# Minibinder variants against pdtaR

The target was the putative transcriptional regulatory protein pdtaR from Planctomycetia.

Target sequence: MTKVLRIVVADDEPEIRDYFRRILPRFGHEVVGIAANGRELVDLCQREEPDLVITDIMMSELCGLEAVAEIRKTQRVPVIVVSSKDKPKNDSWGCVDEFLVKPIRSSDLQAAIQRVLSAV

Starting binder sequence: SYKEEFKKMLKELFDPKLAEKIASFVAEKIKGKEFKKLDPGLAKELFKVFKEEKGKEPSEEDKDDLLYVLAVFIAELIRRQKERRKKENQ

Folding the sequences together gives this model.
């Protein structure tokens, strides 16, 4: 059983944005913003104050991690990163709550959302 | 090869026989082409390939997973096309 989350999603690929727009409502959640780059992600989070952020890292204008750092200056929002690359071994990922490697089963995304909510 | 890369992604979500069939089909469809976006017709054809191999229509979850894996793969191909164009223009 899951409360309806207000989610902002960021990915620079329109087909992947379309995927999230379809799947998140099926999990019972609301997509309140969709960003194509990190700057849009920051702006949407400021405006919408979402319950959860799902973002790619490799985006134009501002990368996903830099966007999360900026958002975290004013908001305590859980973050799931979805990346086409394996998690780096350095400390740069310590600011995110879940890291998933593309491609992701829809069930694995749902489980990650539940894990993030349970930890909060 | 692109076929083997796509098959590897598919095997994360689907059984090996289905992964091979879909990867082979997509590899032939994309051969020698350049892309700006995912062709909706390709997605529809993938659902038919799924039905042929599995003997039943894909579930909504199967459709979402197929579309997602295809989207991830096509996005990577587009990225590589852009990198090749940048090198050619230098």
């Amino acid at each position: 059983m899951t409360k309806v989350l207000r989610i902002v999603v960021a990915d620079d690929e329109p087909e992947i944005r379309d995927y999230f727009r379809r799947i998140l409502p099926r999990f019972g959640h609301e997509v309140v913003g969709i960003a194509a780059n990190g700057r849009e992600l920051v702006d949407l989070c400021q405006r919408e104050e979402p319950d959860l952020v799902i973002t790619d890292i490799m985006m134009s204008e501002l990368c996903g991690l830099e966007a999360v750092a900026e958002i975290r200056k004013t908001q305590r929002v859980p973050v799931i990163v979805v990346s086409s690359k394996d998690k780096p071994k350095n400390d740069s990922w310590g600011c995110v709550d879940e890291f998933l490697v593309k491609p992701i089963r829809s069930s694995d995304l749902q489980a990650a959302i539940q894990r993030v909510l349970s930890a909060v | 090869s692109y076929k083997e890369e796509f098959k590897k992604m598919l095997k994360e979500l689907f059984d090996p026989k289905l992964a091979e069939k879909i990867a082979s089909f997509v590899a032939e469809k994309i051969k020698g082409k350049e892309f700006k976006k995912l062709d909706p017709g390709l997605a529809k054809e993938l659902f038919k390939v799924f039905k042929e191999e599995k003997g039943k229509e894909p579930s909504e979850e199967d459709k979402d997973d197929l579309l997602y894996v295809l989207a991830v793969f096509i996005a990577e191909l587009i990225r590589r096309q852009k990198e090749r164009r940048k090198k050619e223009n230098q």

All structures and effects on binding described here were predicted by computation, not measured.

## Round 1: I74L

The I74L edit in the binder's helix 4 was predicted to be neutral, so the starting design was retained. Neither isoleucine nor leucine made lasting contact with the target, which probably left their difference in shape with little to act on.

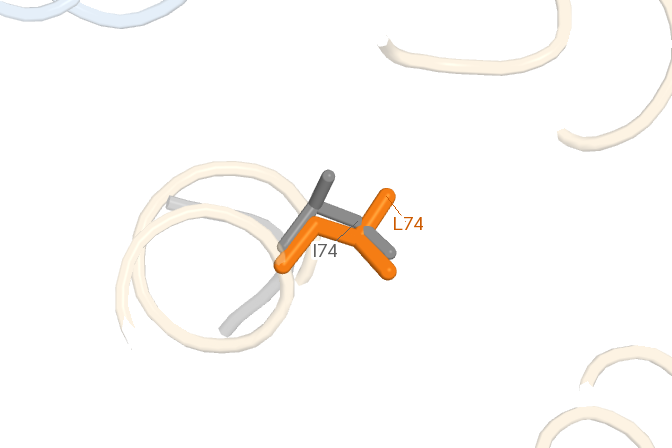
Binder edit I74L, with the old side chain gray and the new one orange; target residues, blue in close-ups, are too distant to appear here. The close-ups each come from a single predicted structure, whose polar contacts are dashed; the text counts only contacts that most of the models share.

## Round 2: E61W

E61W, also in helix 4, greatly underperformed the starting design in silico and was dropped. The glutamate had only grazed target S106 and S107, but with tryptophan the binder could not be placed reliably. A bulky ring may have been hard to accommodate at this edge.

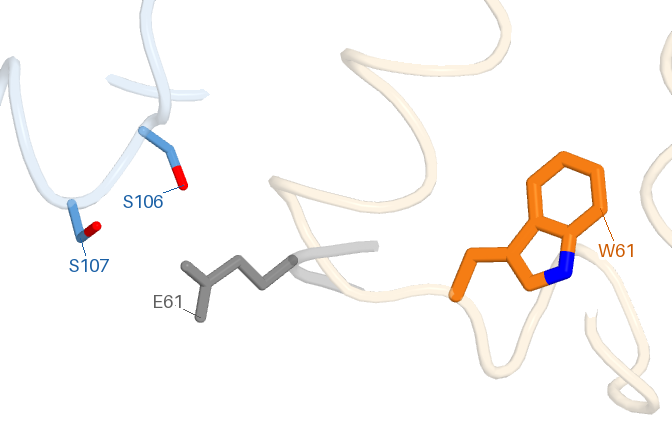
Binder edit E61W, overlaid on the earlier design's pose, with target S106 and S107.

## Round 3: D65L

D65L in helix 4 was expected to leave affinity about unchanged and was not kept. Aspartate had rested against target R105 and hydrogen-bonded to S106, whereas leucine merely brushed target Y19. Among other shifts, binder Y68 gained contact with target I16 and a hydrogen bond to the I104 backbone, perhaps offsetting the loss.

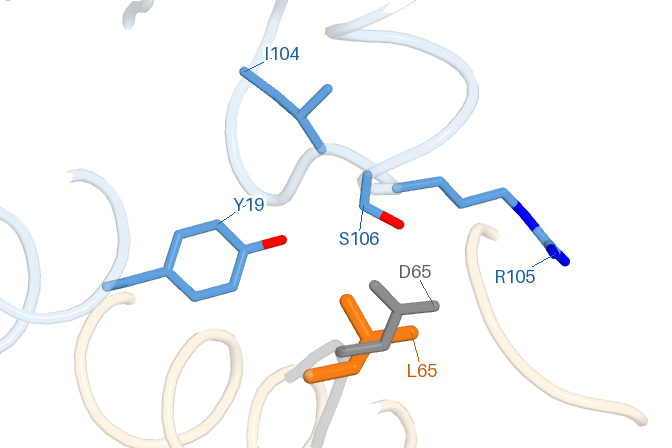
Binder edit D65L with target Y19, I104, R105 and S106.

## Round 4: L38F

The loop edit L38F was predicted to be beneficial, giving a new best design so far. Phenylalanine lay against target E15 as leucine had, although the backbone hydrogen bond there disappeared. Binder D64 traded target I23 for Y19, and binder Y68 reached target I16, while hydrogen bonds to target R105 and the S106 backbone were lost. The larger ring may have settled the binder toward the target helix bearing I16 and Y19.

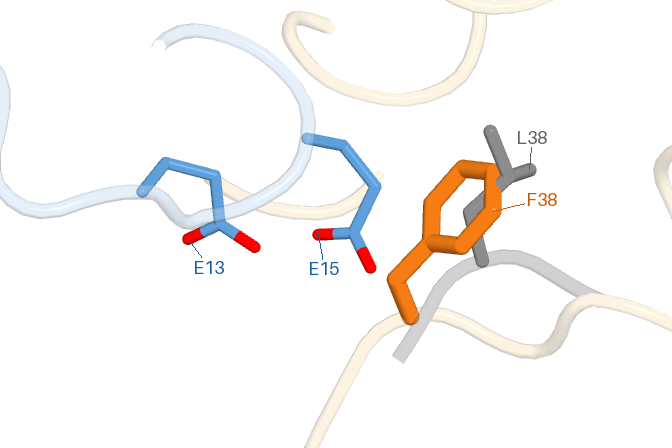
Binder edit L38F with target E13 and E15.

## Round 5: D65V

With D65V in helix 4, the binder was far less likely to bind, by the model, and the edit was discarded. Aspartate by now made only slight contact with target Y19, yet valine left no dependable bound arrangement. Since leucine had been tolerated earlier, the cause may have been valine's branching next to the backbone, which suits helices poorly.

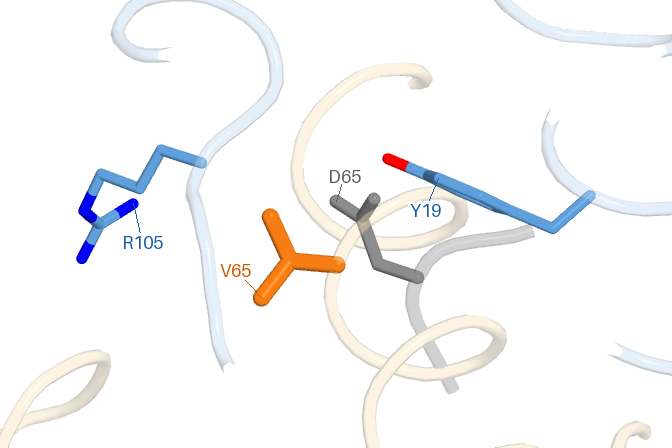
Binder edit D65V with target Y19 and R105.

## Round 6: E12K

E12K in helix 1 was expected to enhance affinity and was carried forward with L38F. Glutamate had offered only a backbone hydrogen bond to target R105. Lysine lay against target P103 and hydrogen-bonded to the backbone of V101 and P103, while binder D65 gained a hydrogen bond to target Y19. The added packing or the removal of negative charge could have contributed.

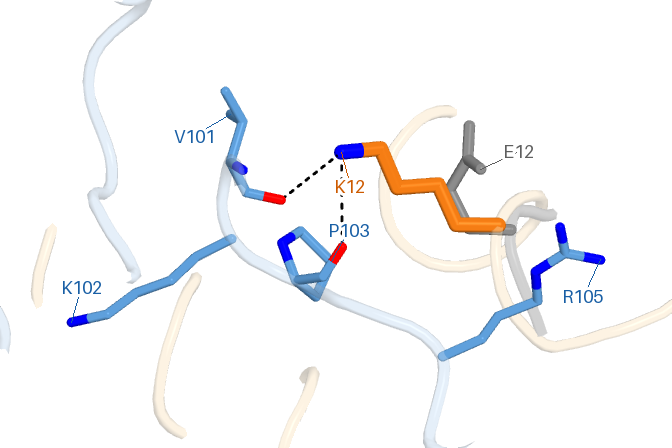
Binder edit E12K with target V101, K102, P103 and R105.

## Round 7: L67R

L67R in helix 4 outperformed the best design so far in silico and joined the retained edits. Leucine had scarcely reached target R22, and arginine put a like charge beside it, so the local contact did not explain the gain. Binder V72 newly met target I16, which may have improved the hydrophobic fit.

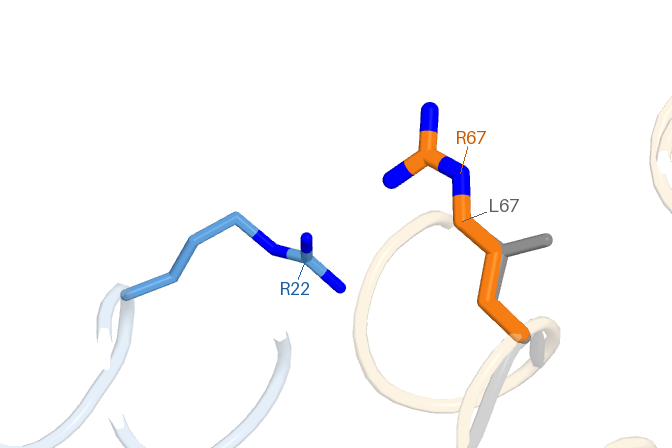
Binder edit L67R with target R22.

## Round 8: D65N

The helix 4 edit D65N was predicted to be neutral and was set aside. Aspartate's hydrogen bond to target Y19 gave way to a glancing contact, suggesting that neither that bond nor the negative charge was essential.

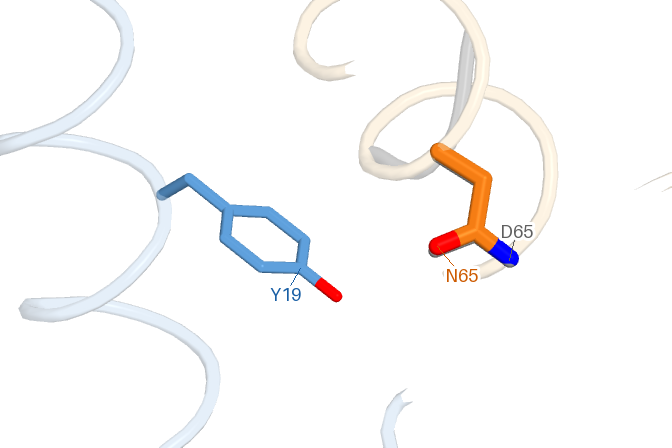
Binder edit D65N with target Y19.

## Round 9: V72T

V72T in helix 4 was expected to reduce affinity, so valine stayed. It had nestled among target I16, K102 and P103, whereas threonine kept only K102. Binder K12 and L13 also lost interactions with target P103. Replacing a methyl with a hydroxyl probably made the side chain too polar for this largely hydrophobic site.

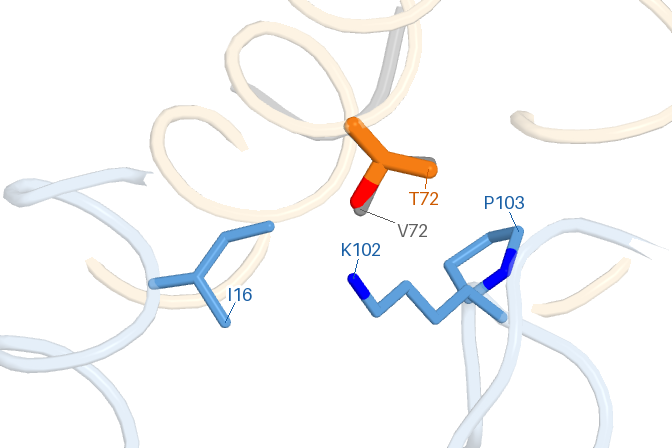
Binder edit V72T with target I16, K102 and P103.

## Round 10: E61N

By the model, E61N in helix 4 left the binder about as likely to bind, and it was not adopted. Asparagine turned a faint contact with target R26 into a hydrogen bond. Such bonds at an interface's edge compete with water and may bring little net benefit.

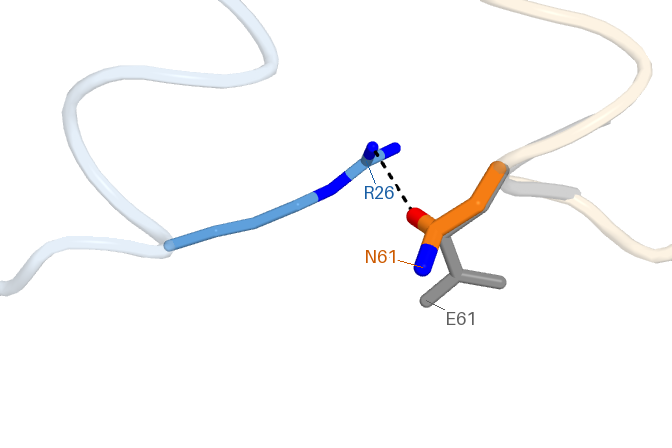
Binder edit E61N with target R26.

## Round 11: E60F

E60F in helix 4 performed on a par with the best design so far in silico and was not kept. Glutamate had just brushed target R26, and phenylalanine found no consistent partner, so its hydrophobic surface apparently went unused.

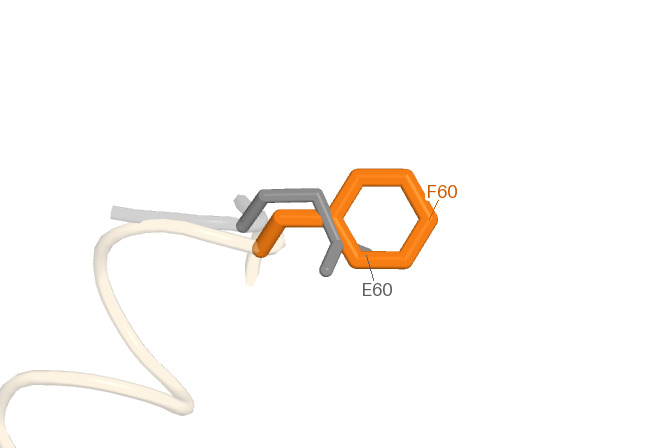
Binder edit E60F, with no target residue near enough to draw.

## Round 12: L13Q

No clear change in affinity was expected from L13Q in helix 1, and leucine remained. Glutamine leaned on target R105 instead of P103, and binder K12 lost its backbone hydrogen bond to R105. Other binder residues still covered target P103, which may explain the tolerance.

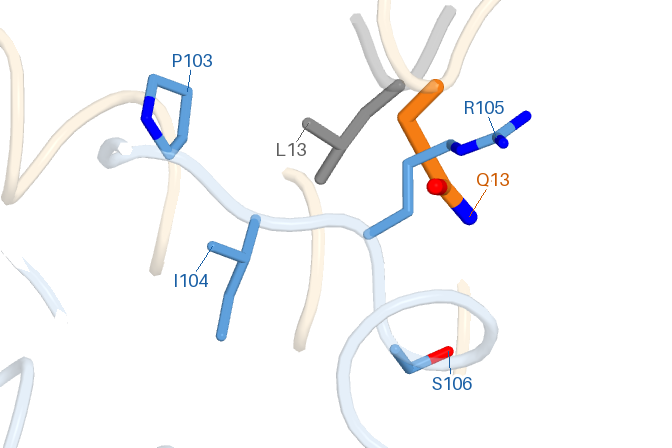
Binder edit L13Q with target P103, I104, R105 and S106.

## Round 13: V72L

V72L in helix 4 was predicted to be strongly deleterious and was rejected. Leucine touched target I16, K102 and P103 just as valine had, but binder K12 lost its hydrogen bonds to target V101, P103 and R105. The longer side chain may have crowded the site and displaced helix 1. Together with V72T, this suggested that both size and hydrophobicity mattered here.

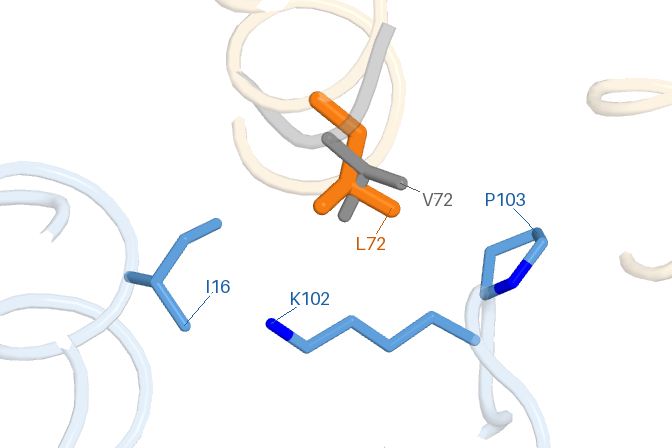
Binder edit V72L with target I16, K102 and P103.

## Round 14: E60G

The predicted effect of E60G in helix 4 was neutral, and the edit was left out. Glycine, like glutamate, made only marginal contact with target R26. With both a large ring and no side chain tolerated, this position seemed to contribute little.

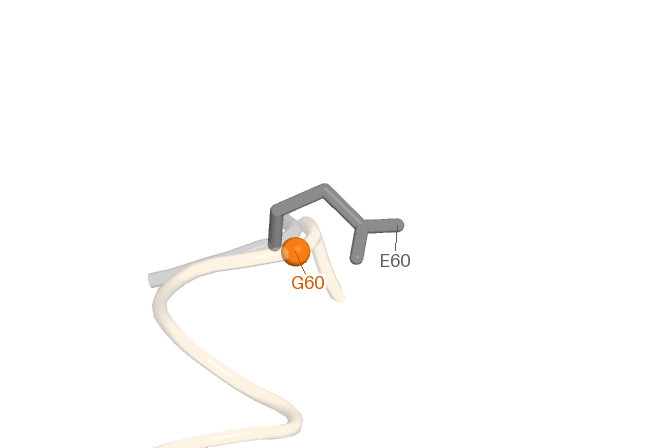
Binder edit E60G, with no target residue within drawing distance.

## Round 15: A71K

A71K in helix 4 was expected to reduce affinity sharply and was dropped. Alanine had sat against target E15, and the lysine variant could not be positioned with any certainty. Although lysine can pair with glutamate, there was probably too little room for its long side chain.

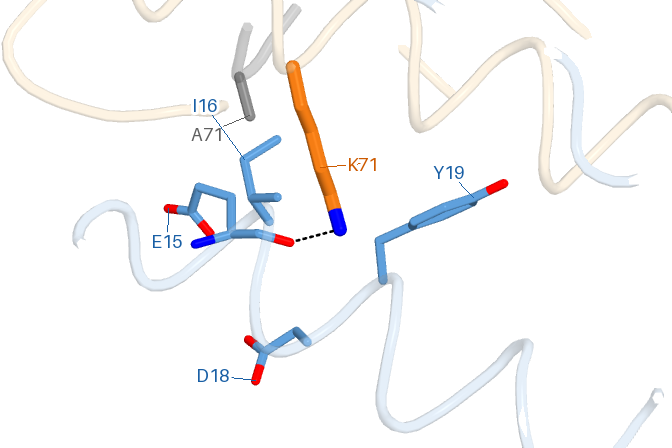
Binder edit A71K with target E15, I16, D18 and Y19.

## Round 16: R79S

R79S in helix 4 roughly matched the best design so far in silico and was not retained. Arginine had been near the similarly charged target K85, while serine made no persistent contact. Any repulsion between those flexible side chains was probably weak.

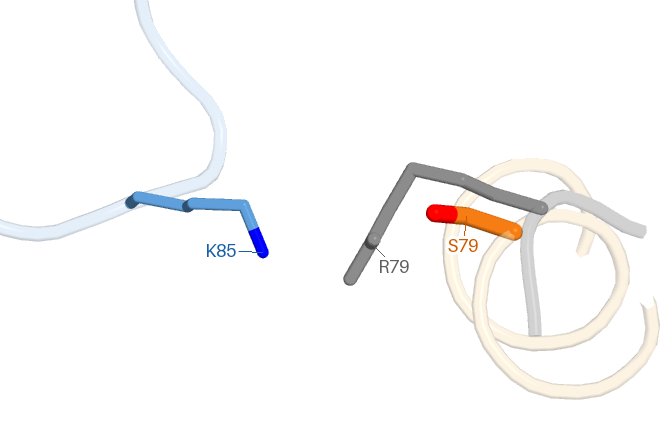
Binder edit R79S with target K85.

## Round 17: K12I

K12I in helix 1 was predicted to be neutral, so lysine stayed. Isoleucine kept the contact with target P103 but gave up the hydrogen bonds to V101, P103 and R105. The earlier gain from E12K may therefore have owed more to covering P103, or to removing glutamate, than to hydrogen bonding.

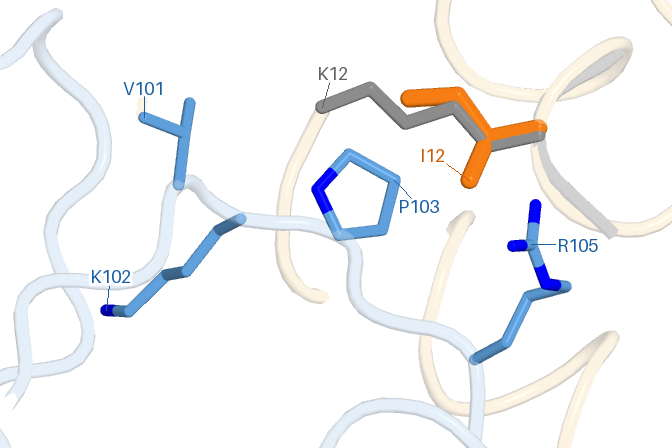
Binder edit K12I with target V101, K102, P103 and R105.

## The best design and what the predictions favored

The best design combined E12K, L38F and L67R, and it far outperformed the starting design in silico, with a confidently modelled interface.

Final binder sequence: SYKEEFKKMLKKLFDPKLAEKIASFVAEKIKGKEFKKFDPGLAKELFKVFKEEKGKEPSEEDKDDLRYVLAVFIAELIRRQKERRKKENQ

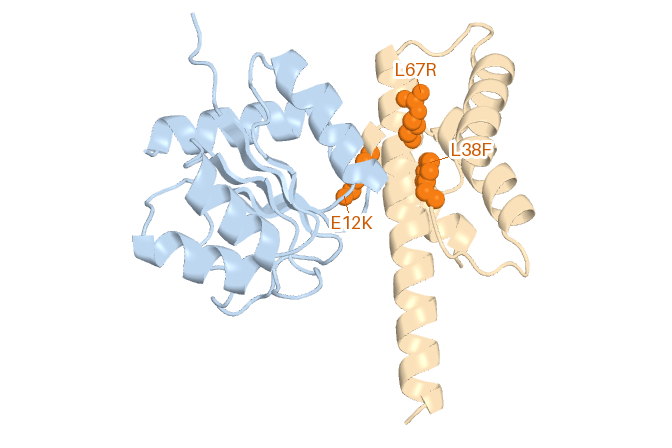
The final complex, with the target pale blue, the binder pale orange and the side chains changed by E12K, L38F and L67R as orange spheres.

Binder helix 4 carried most of the modelled interface. Its Y68 lay against target I16, Y19, P103 and I104 and hydrogen-bonded to the I104 backbone, while binder D64 formed salt bridges with target R22 and R26. Neither was varied, so the case for an aromatic and an acidic residue there rested on contacts alone. Binder M9, K12, L13, V69 and V72 gathered around target P103.

On the binder, the predictions favored a compact hydrophobic valine at 72, a small alanine at 71, phenylalanine at 38 against target E15, and lysine or isoleucine at 12 over target P103. They also preferred arginine to leucine at 67, despite the nearby target R22. They disfavored a polar or larger residue at 72, a long lysine at 71, β-branched valine at 65 and bulky tryptophan at 61, and were largely indifferent to the edits tried at 13, 60, 74 and 79.